Engineer: The target is large ribosomal subunit protein eL30 from Sulfolobus acidocaldarius: MSQSFEGELKTLLRSGKVILGTRKTLKLLKTGKVKGVVVSSTLRQDLKDDIMTFSKFSDIPIYLYKGSGYELGTLCGKPFMVSVIGIVDEGESKILEFIKEVKQ

The starting minibinder is: QLEPAGVSLEDGNTVVARYKNGTVLRVEASDREIVREWYEAALENIDEQPPEAREIQRATAELLREAIALLEQ

All structures and outcomes here are model predictions, untested by experiment.

Is binding predicted to survive the binder mutation W38A intact?

Analyst: No, it weakens sharply. Trp38, in the binder's first helix, rests against target Lys78 and Phe80. With alanine there is no reliable bound arrangement, which suggests that the large ring is an anchor.

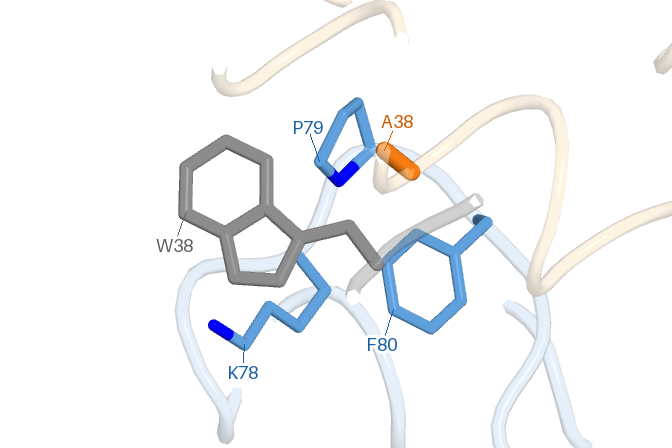
W38A beside target Lys78, Pro79 and Phe80, with the old side chain gray, the new one orange and target residues blue. Dashes in these pictures mark polar contacts in a single prediction; only those that persist from model to model count as bonds in the text.

Engineer: Relative to the parent, our best design so far, is the D47E mutant tighter or looser?

Analyst: Neither; predicted affinity is about the same. Binder Asp47 has no stable partner, and the longer glutamate only grazes target Arg44. The parent stays.

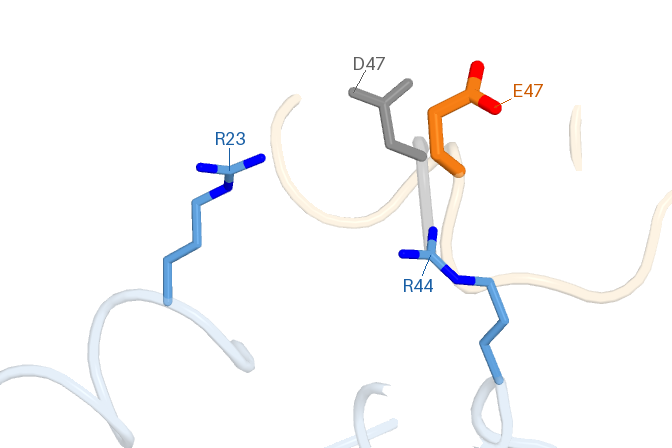
D47E with target Arg23 and Arg44.

Engineer: Is the A17Y mutant a stronger binder?

Analyst: No, the prediction is that it is probably weaker. Ala17, on the binder's second strand, touches target Pro79. Tyrosine finds no lasting contact and the binder shifts, perhaps because the ring doesn't fit.

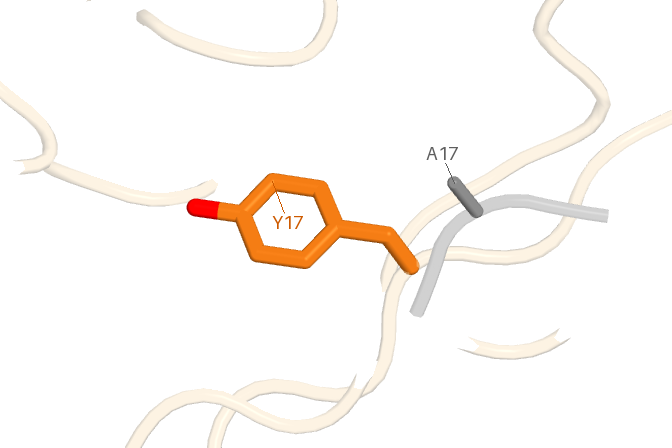
A17Y, with the old binder overlaid on the new pose and no target residue near enough to draw.

Engineer: With Q57L, would the binder be expected to hold on more firmly?

Analyst: No, far less firmly. Gln57, in the binder's second helix, hydrogen-bonds to the backbone of target Met81. Leucine's side chain cannot do that, which may be why the mutant has no convincing placement.

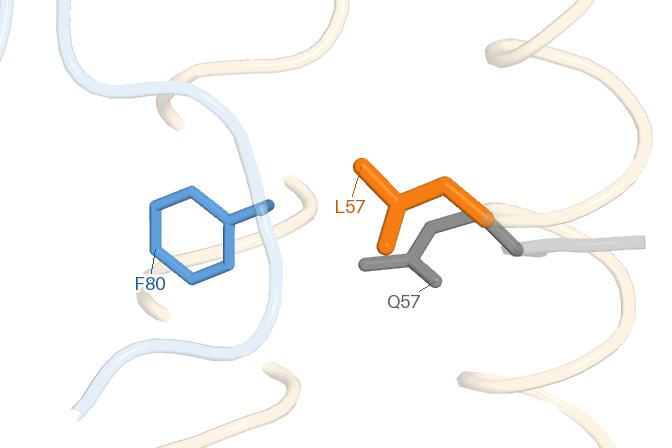
Q57L with target Phe80, the old binder overlaid on the new pose.

Engineer: Does E44G enhance binding?

Analyst: No, predicted binding is essentially unaltered. Binder Glu44 only skims target Leu20, Arg23 and Lys24, and glycine just brushes Arg23, so there seems little to lose.

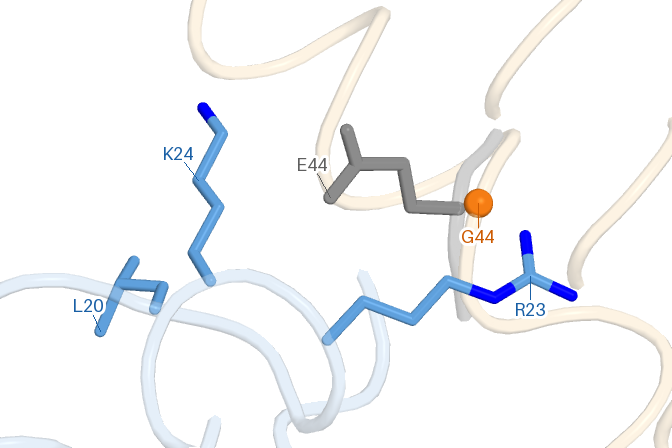
E44G with target Leu20, Arg23 and Lys24.

Engineer: Does binding survive Y19F intact?

Analyst: No, it probably weakens in the model. Binder Tyr19 lies at the fringe of target Tyr70 and Thr74. Without the hydroxyl, the ring meets target Pro79 instead, and the binder shifts, taking its Val15 off that proline. The rearrangement may cost more than it gains.

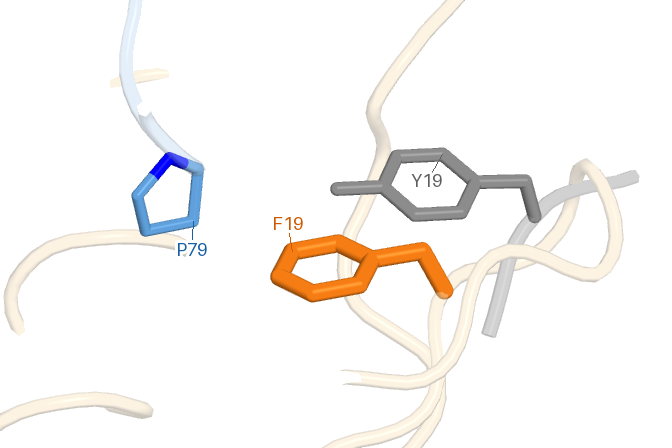
Y19F with target Pro79, the old binder overlaid on the new pose.

Engineer: Against the parent, is N45F tighter or looser?

Analyst: Much tighter, by prediction, and it becomes the parent. Asn45, in the binder's first helix, hydrogen-bonds to the backbone of target Met81, whereas phenylalanine settles against target Leu20, Gly21 and Phe80. Covering that hydrophobic patch plausibly outweighs the lost bond. The binder also repositions, its Glu44 forming a salt bridge with target Arg23 and its Glu48 pairing backbones with target Arg44.

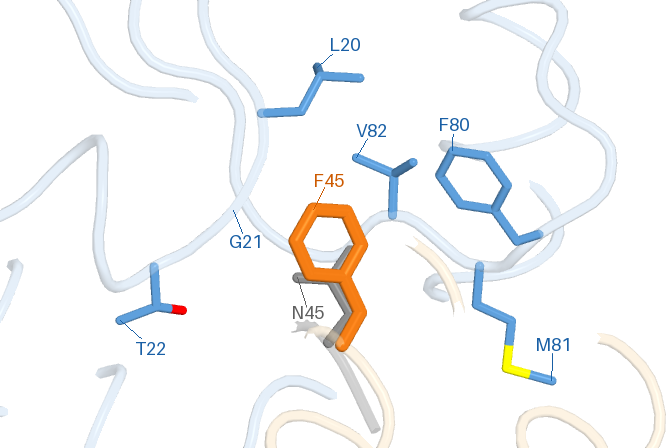
N45F with target Leu20, Gly21, Thr22, Phe80, Met81 and Val82.

Engineer: Is the Q57F mutant a stronger binder?

Analyst: No, it is predicted to be far weaker. Binder Gln57 lies against target Met81 and bonds to its backbone, while phenylalanine leaves no dependable docking. With leucine also failing, the site appears to need the polar amide.

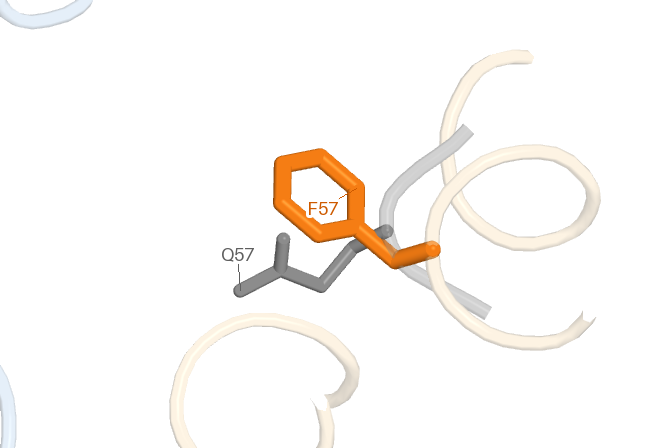
Q57F, with the old binder overlaid on the new pose and no target residue near enough to draw.

Engineer: Would Q1G+V15I give a firmer hold?

Analyst: No, the expected hold is about as firm as before, so the parent stays. Binder residue 1 makes only glancing contact either way. Binder Ile15 reaches target Pro79, which valine misses in this parent, but without evident benefit.

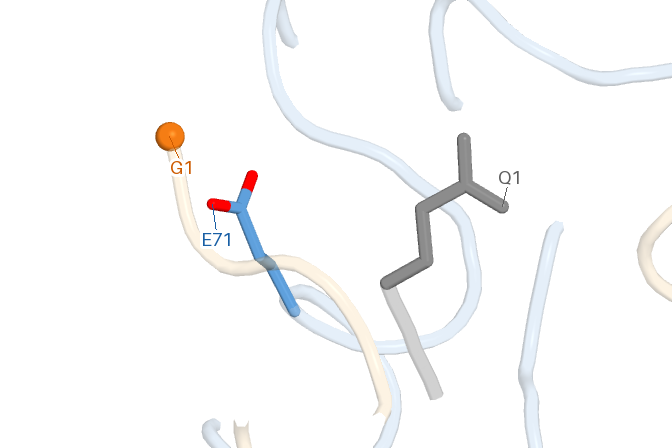
Q1G with target Glu71, the old binder overlaid on the new pose.

Engineer: Does V27F enhance binding?

Analyst: Yes, it enhances predicted binding and is carried forward. Neither side chain at this spot on the binder's third strand consistently touches the target, so the contacts don't explain the gain.

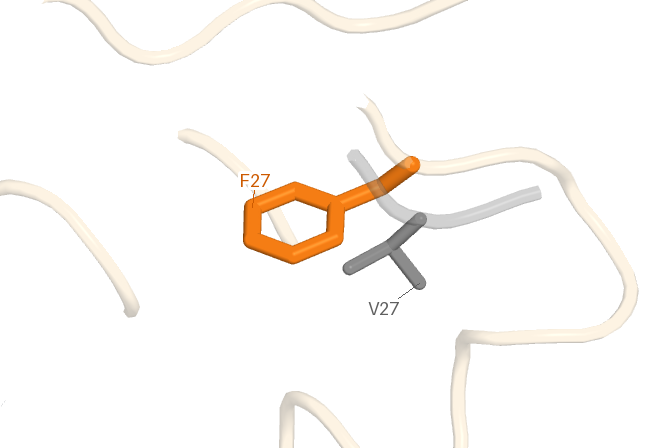
V27F, with no target residue near enough to draw.

Engineer: Does binding survive Q49L+P50H intact?

Analyst: Yes, and it is predicted to improve, so both join the parent. In this binder loop, Gln49 touches target Met81 and hydrogen-bonds to target Ser83, while Leu49 nestles against target Thr42 and Met81. Binder His50 keeps proline's contact with Thr42 and adds a bond between their backbones, plausibly because it has the backbone NH that proline lacks. Neither mutation can be credited alone.

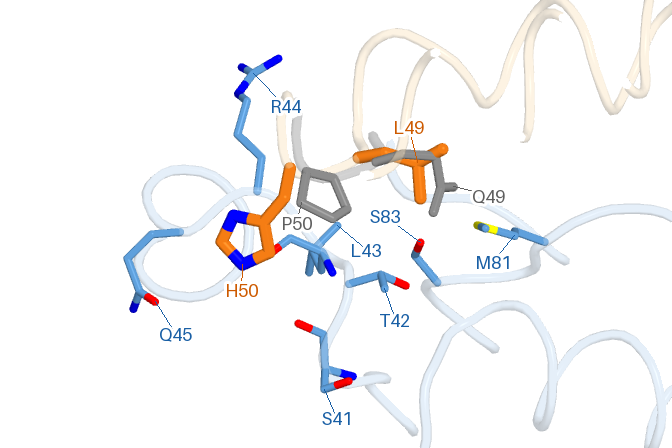
Q49L+P50H with target Ser41 through Gln45, Met81 and Ser83.

Engineer: Relative to that parent, is L49Q+H50T tighter or looser?

Analyst: Neither; computed affinity roughly matches, and the parent stays. Binder Gln49 trades leucine's packing for hydrogen bonds to target Thr42 and Ser83. Binder Thr50 retains the backbone bond to Thr42, suggesting that histidine itself is dispensable.

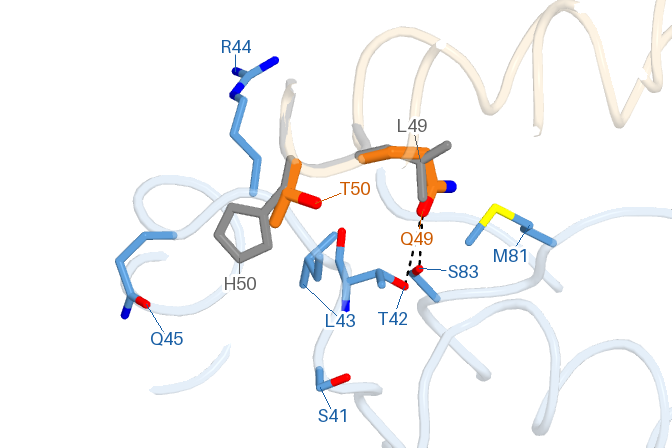
L49Q+H50T with target Ser41 through Gln45, Met81 and Ser83.

Engineer: Is the A17L+L49Q mutant a stronger binder?

Analyst: No, it is far weaker in the model. Binder Leu17 meets target Pro79, which alanine no longer reaches, and binder Gln49 again bonds to target Thr42 and Ser83. The salt bridge from binder Glu44 to target Arg23 disappears. Given A17Y and the previous mutant, bulk at 17 is the likelier cause, though this pair doesn't isolate it.

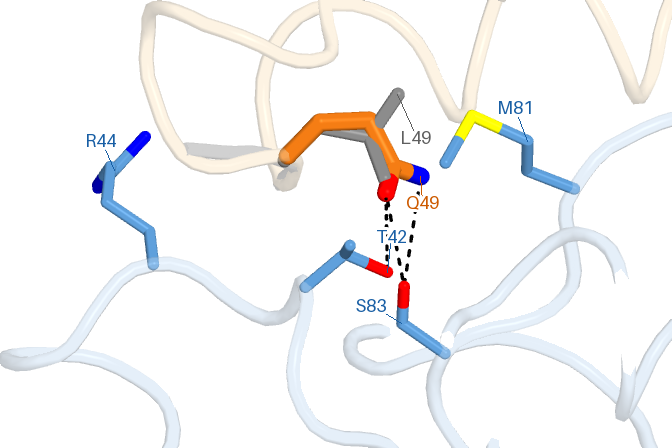
L49Q with target Thr42, Arg44, Met81 and Ser83.

Engineer: With A42Y+E48S, would the binder be expected to grip more firmly?

Analyst: No, much less firmly, and no trustworthy complex emerges. Binder Ala42 sits against target Phe80, where tyrosine may be too large. Binder Glu48 hydrogen-bonds to both the side chain and backbone of target Thr22, which serine may be too short to reach. Either or both could be responsible.

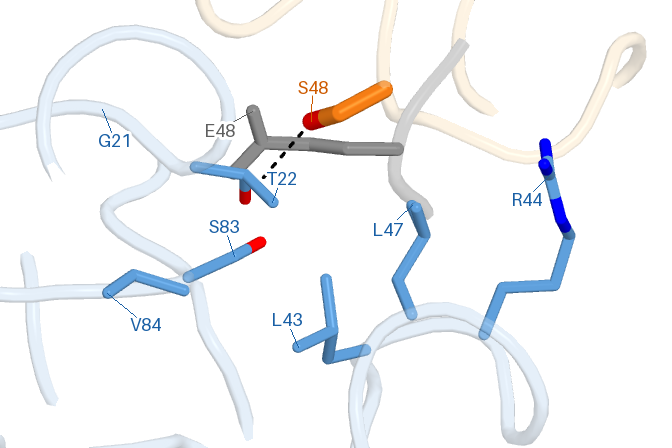
E48S with target Gly21, Thr22, Leu43, Arg44, Leu47, Ser83 and Val84.

Engineer: Does I34E+H50T enhance binding?

Analyst: Yes, modelled binding improves, and this becomes the parent. In the binder's first helix, Ile34 has no regular partner, but Glu34 forms a salt bridge with target Lys78. Binder Thr50 preserves histidine's contacts with target Thr42, and binder Phe27 now reaches target Gly77 and Lys78. The charge pair is a plausible explanation, although I34E is never seen alone.

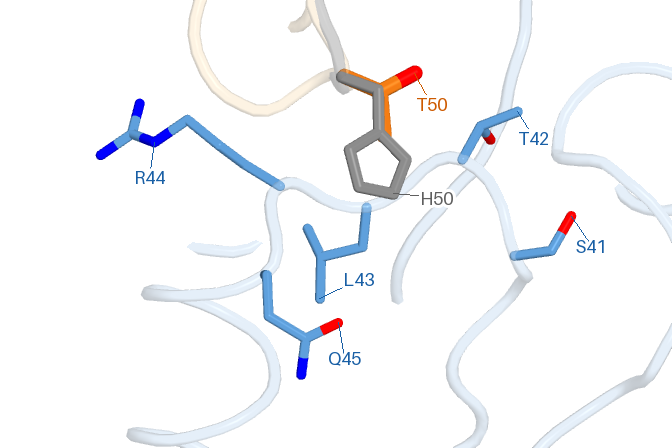
H50T with target Ser41, Thr42, Leu43, Arg44 and Gln45.

Engineer: Does binding survive I56E+R58E intact?

Analyst: Yes, it is predicted to stay about level, and the parent is kept. In the binder's second helix, Glu56 leans on target Met81 as isoleucine does, presumably through its methylene groups. Binder residue 58 has no persistent contact with either charge.

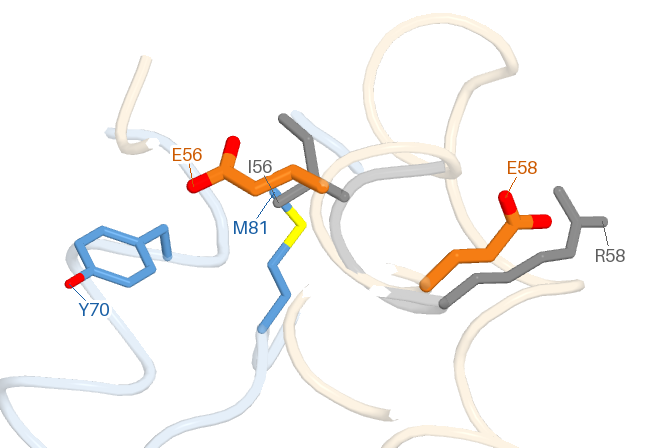
I56E+R58E with target Tyr70 and Met81.

Engineer: Compared with the parent, is A41E+L49Q tighter or looser?

Analyst: Neither; expected affinity is similar, so the pair isn't kept. Binder residue 41 touches target Phe80 as either alanine or glutamate. Binder Gln49 keeps leucine's contact with target Met81 and bonds to target Thr42 and Ser83, apparently an even exchange overall.

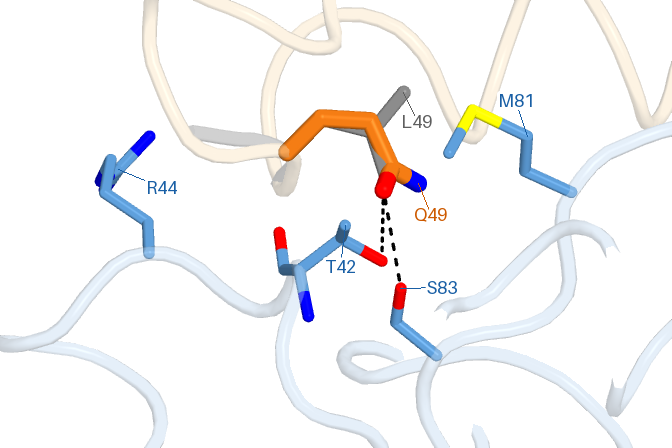
L49Q with target Thr42, Arg44, Met81 and Ser83.

Engineer: Is the A42L mutant a stronger binder?

Analyst: No, it is predicted to be much weaker. Leucine touches target Phe80 as alanine does, but binder Trp38 loses target Lys78, binder Glu44 loses its salt bridge, and binder Gln57 loses its bond to target Met81. The extra bulk probably wedges the surfaces apart.

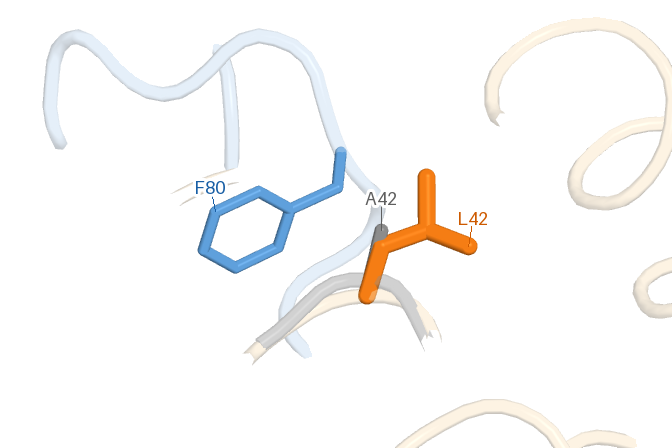
A42L with target Phe80.

Engineer: Which design is best overall?

Analyst: The one carrying V27F+I34E+N45F+Q49L+P50T, predicted to bind far better than the start: QLEPAGVSLEDGNTVVARYKNGTVLRFEASDREEVREWYEAALEFIDELTPEAREIQRATAELLREAIALLEQ

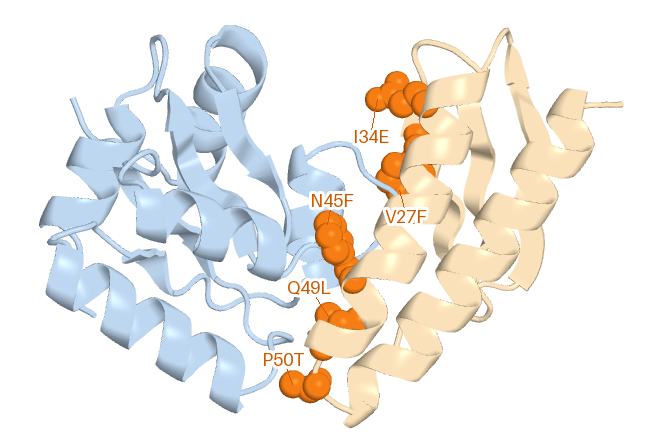
The final complex, with the target pale blue, the binder pale orange and side chains that differ from the start as orange spheres.

Engineer: What does this target want from a binder?

Analyst: The predictions favor aromatic cover for the target's Lys78 to Phe80 loop and nearby Leu20 and Gly21, supplied by binder Trp38 and Phe45. Binder Phe27 also helps, for less clear reasons. They favor well-placed polar groups too, above all binder Gln57 at the backbone of target Met81. Binder Glu48 at target Thr22 and binder Glu34 at target Lys78 look useful, though that evidence comes from paired mutations. Beside target Thr42, binder position 49 accepts leucine or glutamine, and position 50 appears to want a backbone NH, as in histidine or threonine.

They disfavor enlarging binder Ala42 and probably Ala17, cutting Trp38 back to alanine, or making Gln57 hydrophobic. The hydroxyl of binder Tyr19 is probably worth keeping as well.